Side-chain changes in a minibinder against a bacterial DUF4160 protein

The target was a bacterial DUF4160 domain-containing protein, with the sequence: MPENLGNDMADCTGIYHANVESGQGKGREMPSISMFYGLIVYMYFGDNRQHKLPHIHVRYQDEEVIVSIPDGNVLKGRIPPAKMKLLQAWIELHKEELVADWALAAAGEQPYKIDPLR

The starting minibinder had the sequence: DDLDKKVKKFVAEALKLLAKAGGNKKKAKKIMKKIKKVLTKNPKFAKLAFKQLKELIKKSKGKTRKYLFKLLAILYMAMIANQ

Here is the predicted structure of the unmutated complex.
Amino acid sequence: MPENLGNDMADCTGIYHANVESGQGKGREMPSISMFYGLIVYMYFGDNRQHKLPHIHVRYQDEEVIVSIPDGNVLKGRIPPAKMKLLQAWIELHKEELVADWALAAAGEQPYKIDPLR
Amino acid sequence: DDLDKKVKKFVAEALKLLAKAGGNKKKAKKIMKKIKKVLTKNPKFAKLAFKQLKELIKKSKGKTRKYLFKLLAILYMAMIANQ
Repeated sequence: MPENLGNDMADCTGIYHANVESGQGKGREMPSISMFYGLIVYMYFGDNRQHKLPHIHVRYQDEEVIVSIPDGNVLKGRIPPAKMKLLQAWIELHKEELVADWALAAAGEQPYKIDPLR
Repeated sequence: DDLDKKVKKFVAEALKLLAKAGGNKKKAKKIMKKIKKVLTKNPKFAKLAFKQLKELIKKSKGKTRKYLFKLLAILYMAMIANQ
């Protein structure tokens, strides 16, 4: 079948899909996937056009950083350097889980919780 | 379909191999490479595996859940490589 072959990226890129919002009200599109040391980690697919790489949003108090996964490179924003070090350690420990959660989010599914940094 | 059965068997075998590697990261990396190779060569197989892994993860706990996440990550990378 031609639609499941070649440049049939619609199945994969078409997973950019607002299905993640189907269950709850507005604003709930950012349920956390982990929390540790004052960091709150969010994953949502809604800003994929702005940040094409797989990524997470991480909030610390009134600051936010957007970080690529699994590499942990800063895409936008910042948090205090000490907190960034903790975040980087957590990403390294859970990089497969983070990529798996991105695959779920990209398919319109809710990402699963990931154990906090210990 | 016969393909669904083959996919279930593949997932079960992959879990077994990853669990057998335990904490040996070098051994686990070799196993993950082999799994990725199979999934990259078989895109329809990979899509069905994605469906099954989602369902299995929903029901999973503990170590099994960790291995299922690893498989899903491998699968995603294989699916991207086919694009």

All structures and effects on binding described here were computed, and none has been tested by experiment.

The first step changed Y to E at position 76, in the binder's fourth helix, and the variant was predicted to bind worse. An aromatic ring had given way to a charged side chain, but neither design could be placed reliably on the target, so no contact explained the loss. The starting design remained the template, the best design so far, on which each step was built.

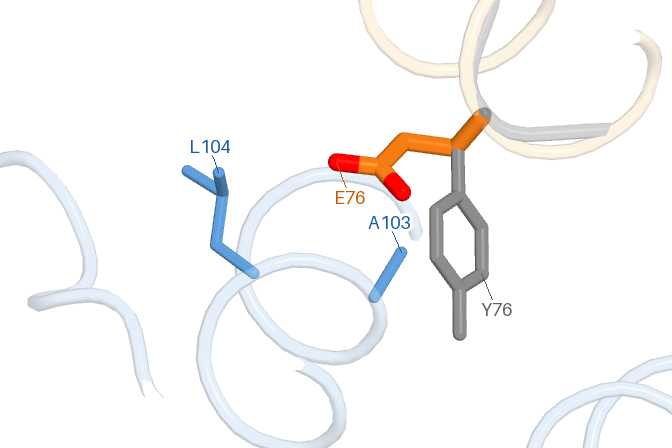
Y to E at position 76 near target A103 and L104, with the old side chain in gray, the new one in orange and target residues in blue. Here and below, any dashes link polar atoms that lie close in one sampled model; the description keeps to bonds found in a majority of the models.

Next came I to W at position 57, in the third helix, together with K to N at position 70, in the fourth. The pair underperformed in silico. One change added bulk and the other removed a positive charge, but the binding mode was still uncertain and neither could be singled out.

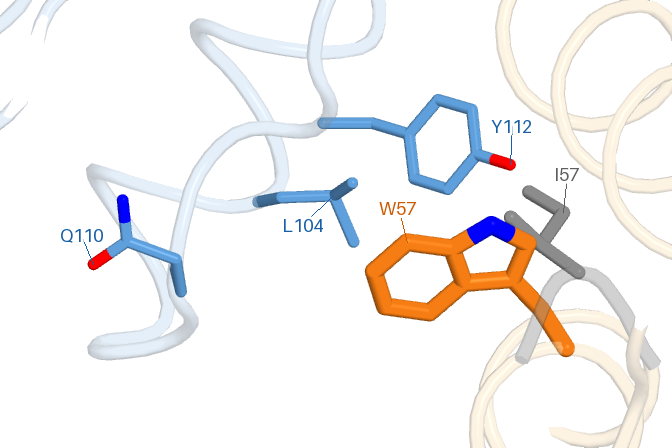
I to W at position 57, with target L104, Q110 and Y112.

Changing I to F at position 57, on its own, also gave a predicted loss. The flat ring replaced a branched aliphatic side chain without establishing a dependable pose.

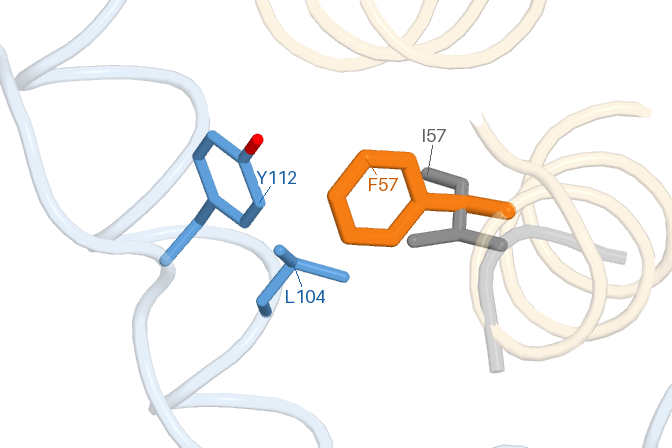
I to F at position 57, with target L104 and Y112.

With I to A at position 57, the modelled interaction again got weaker. Since both larger and smaller residues had fared worse, isoleucine may have suited the site in size and shape, although the poses were too uncertain to show how. The template kept I57.

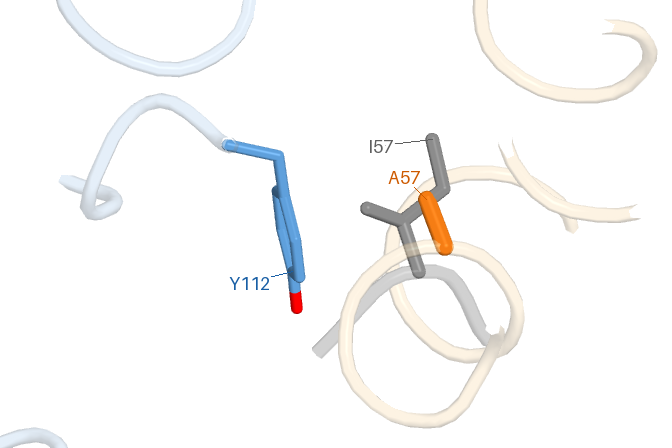
I to A at position 57, with target Y112.

The change of M to Y at position 77, in the fourth helix, was predicted to bind better. The binder now took up a credible pose, with Y77 resting against target V99. A rigid ring offers a broader, better-defined surface than flexible methionine, which plausibly helped seat the helix on this nonpolar residue. The variant became the template.

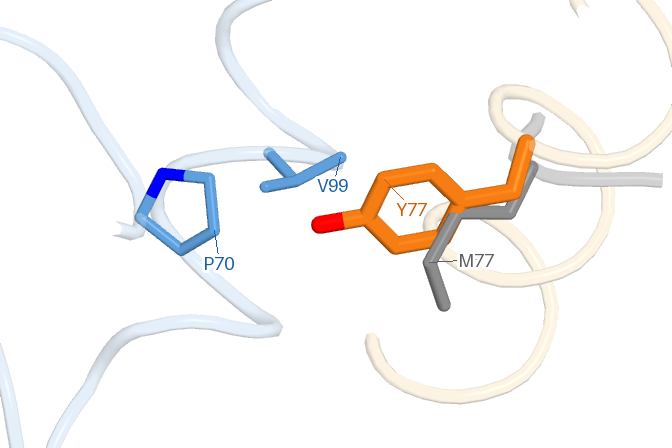
M to Y at position 77, with target P70 and V99.

Two changes in the second helix followed, A to Q at position 28 and K to Y at position 36, and together they were superior by the score. Neither position touched the target consistently before or after, so the contacts did not account for the gain. Both changes were carried forward.

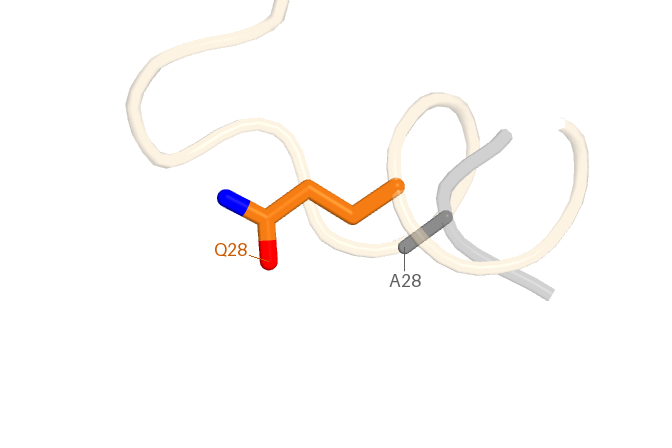
A to Q at position 28, with no target residue close enough to be drawn.

Combining F to M at position 50 with F to I at position 69 produced a large predicted loss. In the template, F50 in the third helix had lain against target A103 and A107, and F69 in the fourth against target A100 and Y112. Without the two rings, the binder no longer had a reliable placement. Alanines leave room for a large nonpolar partner to approach a helix closely, and that fit may have been lost at either site or both. The pair was dropped.

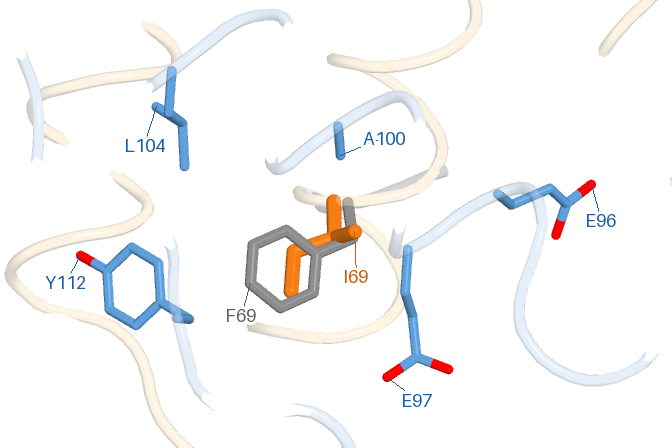
F to I at position 69, with target E96, E97, A100, L104 and Y112.

When M was changed to K at position 32, in the second helix, the modelled interaction got stronger. Methionine had only grazed target E96, whereas lysine formed a salt bridge with it, and the pose shifted. Lysine has a similar reach but ends in a positive charge, a likely advantage beside a carboxylate. K32 joined the template.

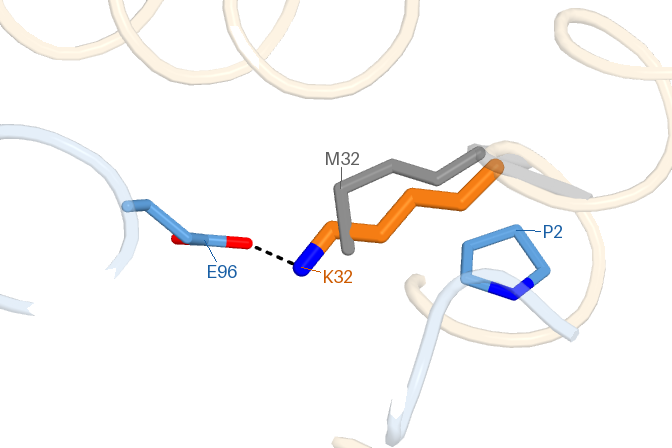
M to K at position 32, with target P2 and E96.

The next step paired Y to L at position 67 with F to M at position 69, both in the fourth helix, and outperformed the template in silico. Position 67 had no lasting target contact in either form. M69 kept the phenylalanine's contacts with target E97 and A100 but gave up the one with Y112. Elsewhere, binder K32 gained contact with target M1, binder Y36 met target P2, and binder K66 formed a salt bridge with target D115. A more pliable side chain may have let the helices settle, though the gain could not be assigned to either change alone. Both were kept.

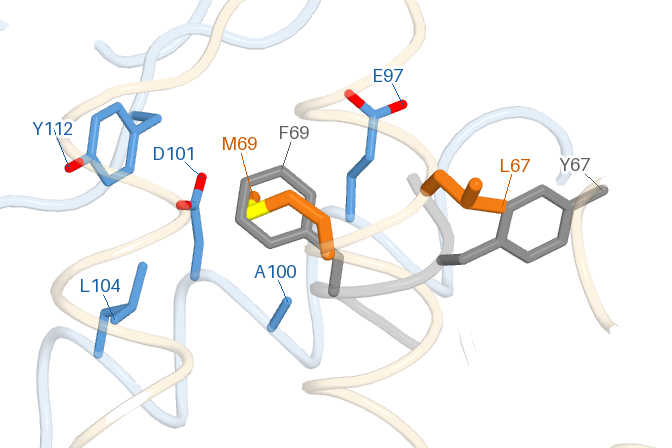
F to M at position 69 and Y to L at position 67, with target E97, A100, D101, L104 and Y112.

Changing N to L at position 82, near the end of the fourth helix, left predicted binding about the same. Neither residue engaged the target. The pose shifted, bringing binder Y76 against target P54, while binder K32 and Y36 lost their hold on the target's N-terminal residues. The template stayed as it was.

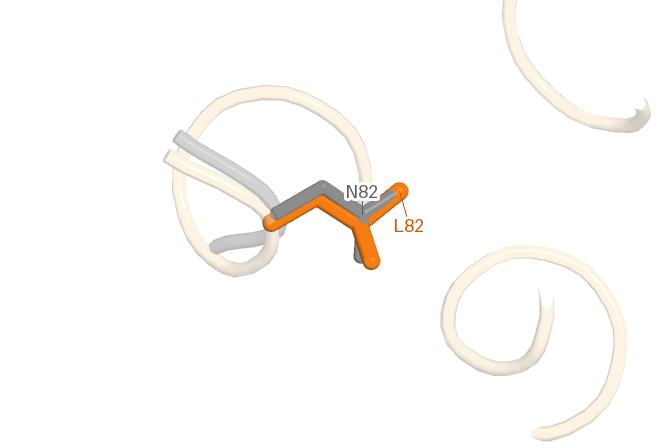
N to L at position 82, with no target residue close enough to be drawn.

K to E at position 33 and K to A at position 70, made together, were level with the template by the score. Position 33, in the second helix, lay outside the interface. K70 had formed a salt bridge with target E96, and alanine kept a contact there without the charge pairing. Binder K32 may have been partner enough for that glutamate. Binder Y76 again reached target P54 as K32 and Y36 lost contact with the target's N-terminus, and the pair was not adopted.

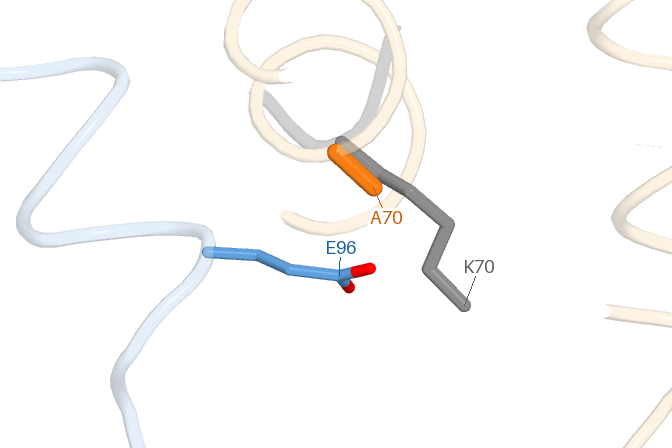
K to A at position 70, with target E96.

Alone, K to E at position 33 made no appreciable difference in silico and was not kept. The reversed charge had no target partner, although the same N-terminal contacts disappeared. Comparison with the previous step suggested that the salt bridge from binder K70 was dispensable in this template.

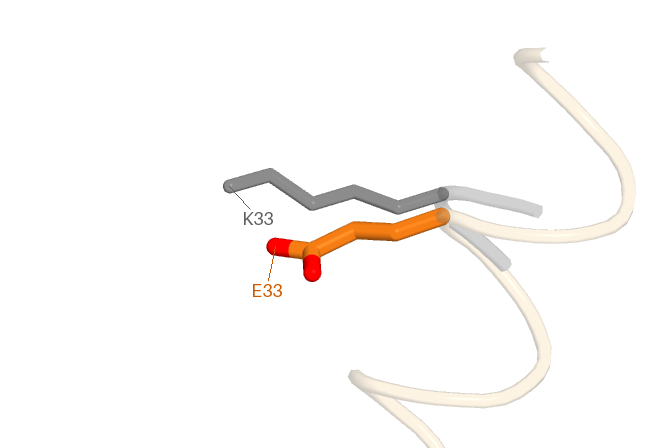
K to E at position 33, with no target residue close enough to be drawn.

A variant with K to Q at position 32 and F to L at position 50 was predicted to bind far worse. Neutral Q32 only brushed target E96, forfeiting the salt bridge and the contact with M1, while L50 no longer held against target A103 and A107. The pose shifted: binder M69 and Y76 picked up target L104 and P54, respectively, but binder Y36 and I74 lost target M1, and Y77 lost target L5. Both large losses so far had involved replacing F50, which suggested that its ring mattered. Yet the earlier gain from K32 made the missing charge an equally reasonable cause here.

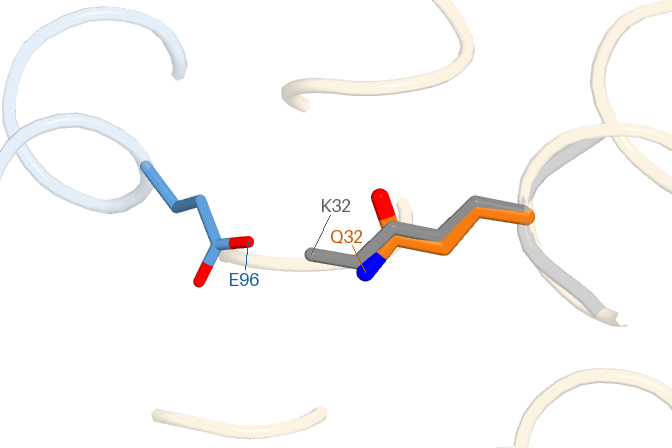
K to Q at position 32, with target E96.

D to E at position 4, in the first helix, brought neither a predicted gain nor a loss, and the template was retained. The change preserved the charge at a site that did not touch the target. Binder K32 and Y36 once more let go of target M1 and P2, and the repeated loss of these contacts at little cost implied that they contributed little.

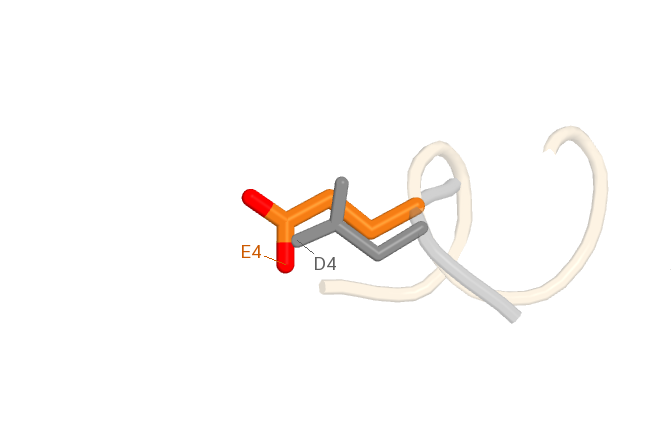
D to E at position 4, with no target residue close enough to be drawn.

The change of I to F at position 80, in the fourth helix, was inferior by the score. Isoleucine had nestled against target M9, whereas phenylalanine met target C12 instead, and binder K32 lost its contact with target M1. The larger, rigid ring apparently could not reproduce the fit against M9, so I80 stayed.

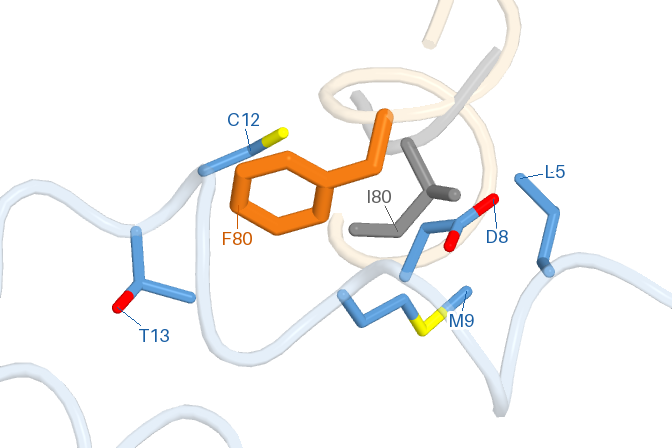
I to F at position 80, with target L5, D8, M9, C12 and T13.

After I to V at position 74, also in the fourth helix, the modelled interaction was essentially unchanged. The shorter valine no longer reached target M1, and binder Y36 lost that contact too. This again pointed to the target's N-terminal residue as a minor partner. The template kept I74.

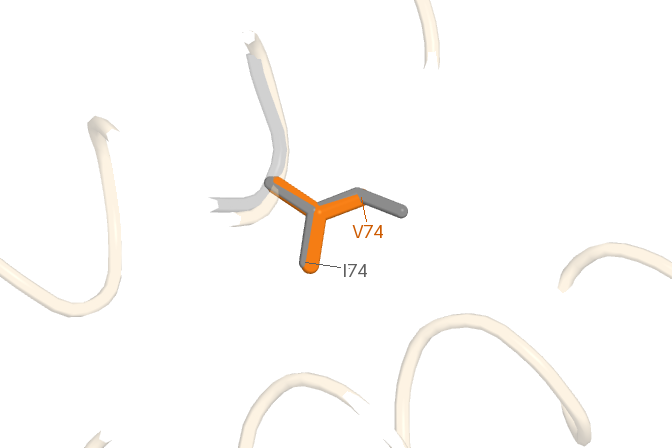
I to V at position 74, with no target residue close enough to be drawn.

Y to F at position 36, combined with Y to E at position 76, underperformed in silico and was set aside. F36 lacked the tyrosine's contacts with target M1 and P2. Binder Y76 had spanned target M9, V99, W102 and A103 and formed a hydrogen bond to W102, while E76 kept only the contacts with V99 and A103. Binder K32 and I74 also lost target M1, and Y77 lost target L5. Position 76 was the likelier cause, since a carboxylate suits a largely nonpolar patch poorly and the same change had fared worse alone in the starting design.

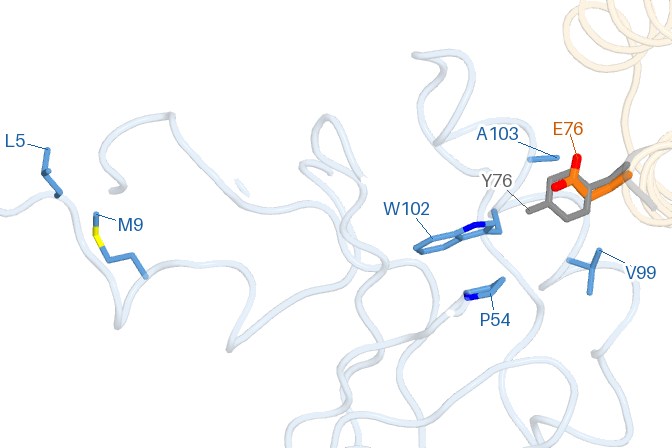
Y to E at position 76, with target L5, M9, P54, V99, W102 and A103.

With K to Y at position 54 and Y to L at position 76, the modelled interaction became much weaker. K54, in the third helix, had laid its chain along target L104 and E109 and formed a salt bridge with the glutamate, which tyrosine could not replace. Leucine at position 76 was nonpolar but had neither the ring nor the hydroxyl of tyrosine. The variant could not be placed reliably on the target, and the share of each change remained unresolved.

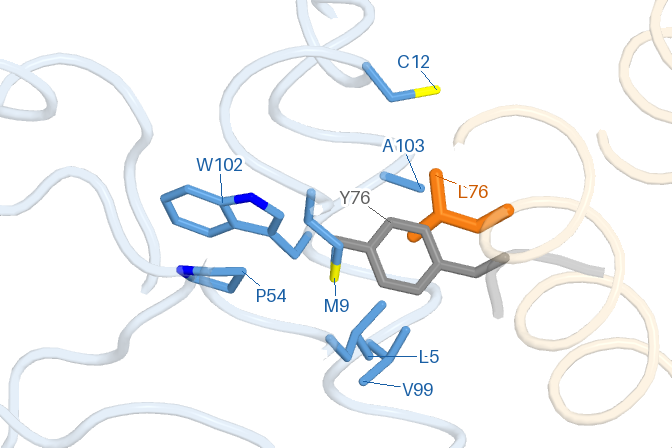
Y to L at position 76, with target L5, M9, C12, P54, V99, W102 and A103.

The best design overall was the template established at the ninth step. It carried A to Q at position 28, M to K at position 32, K to Y at position 36, Y to L at position 67, F to M at position 69 and M to Y at position 77. It was predicted to bind far better than the starting design, with a confidently modelled interface.

Its sequence was: DDLDKKVKKFVAEALKLLAKAGGNKKKQKKIKKKIYKVLTKNPKFAKLAFKQLKELIKKSKGKTRKLLMKLLAILYYAMIANQ

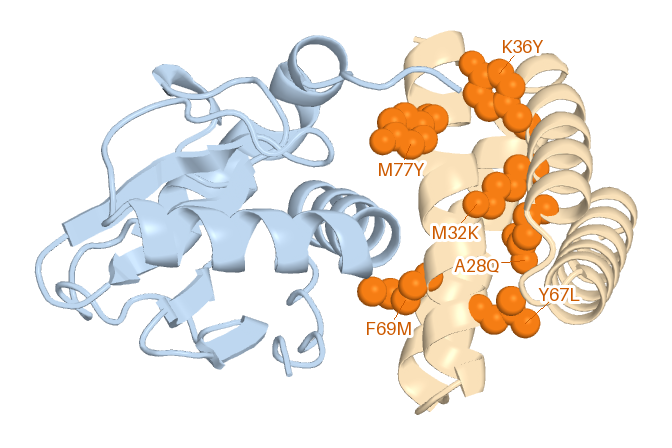
The whole final complex, with the target in pale blue, the binder in pale orange and the side chains that differ from the start as orange spheres.

The predictions favored a binder that covered the target helix from E96 to A107 with nonpolar side chains and met the surrounding acidic residues with positive charges. At the center, they favored tyrosine at binder position 77, against target V99 and the N-terminal segment, and tyrosine at position 76, against M9, V99, W102 and A103, with a hydrogen bond to W102. Binder F50 covered target A103 and A107, while M69, L72 and A73 lined the same helix. Isoleucine was preferred at binder position 80, against target M9, and at position 57, which ended up against target Y112.

Among the salt bridges, binder K32 with target E96 had the clearest support. Binder K54 paired with target E109 and K66 with D115, though neither was changed in isolation. The bridge from K70 and the contacts with target M1 appeared expendable, and changes at binder positions 4, 33 and 82 offered nothing. The predictions argued against a negative charge at position 76, an aromatic ring at position 80, and aromatic residues or alanine at position 57. They also counselled against replacing F50 or K54, although that evidence came only from paired changes.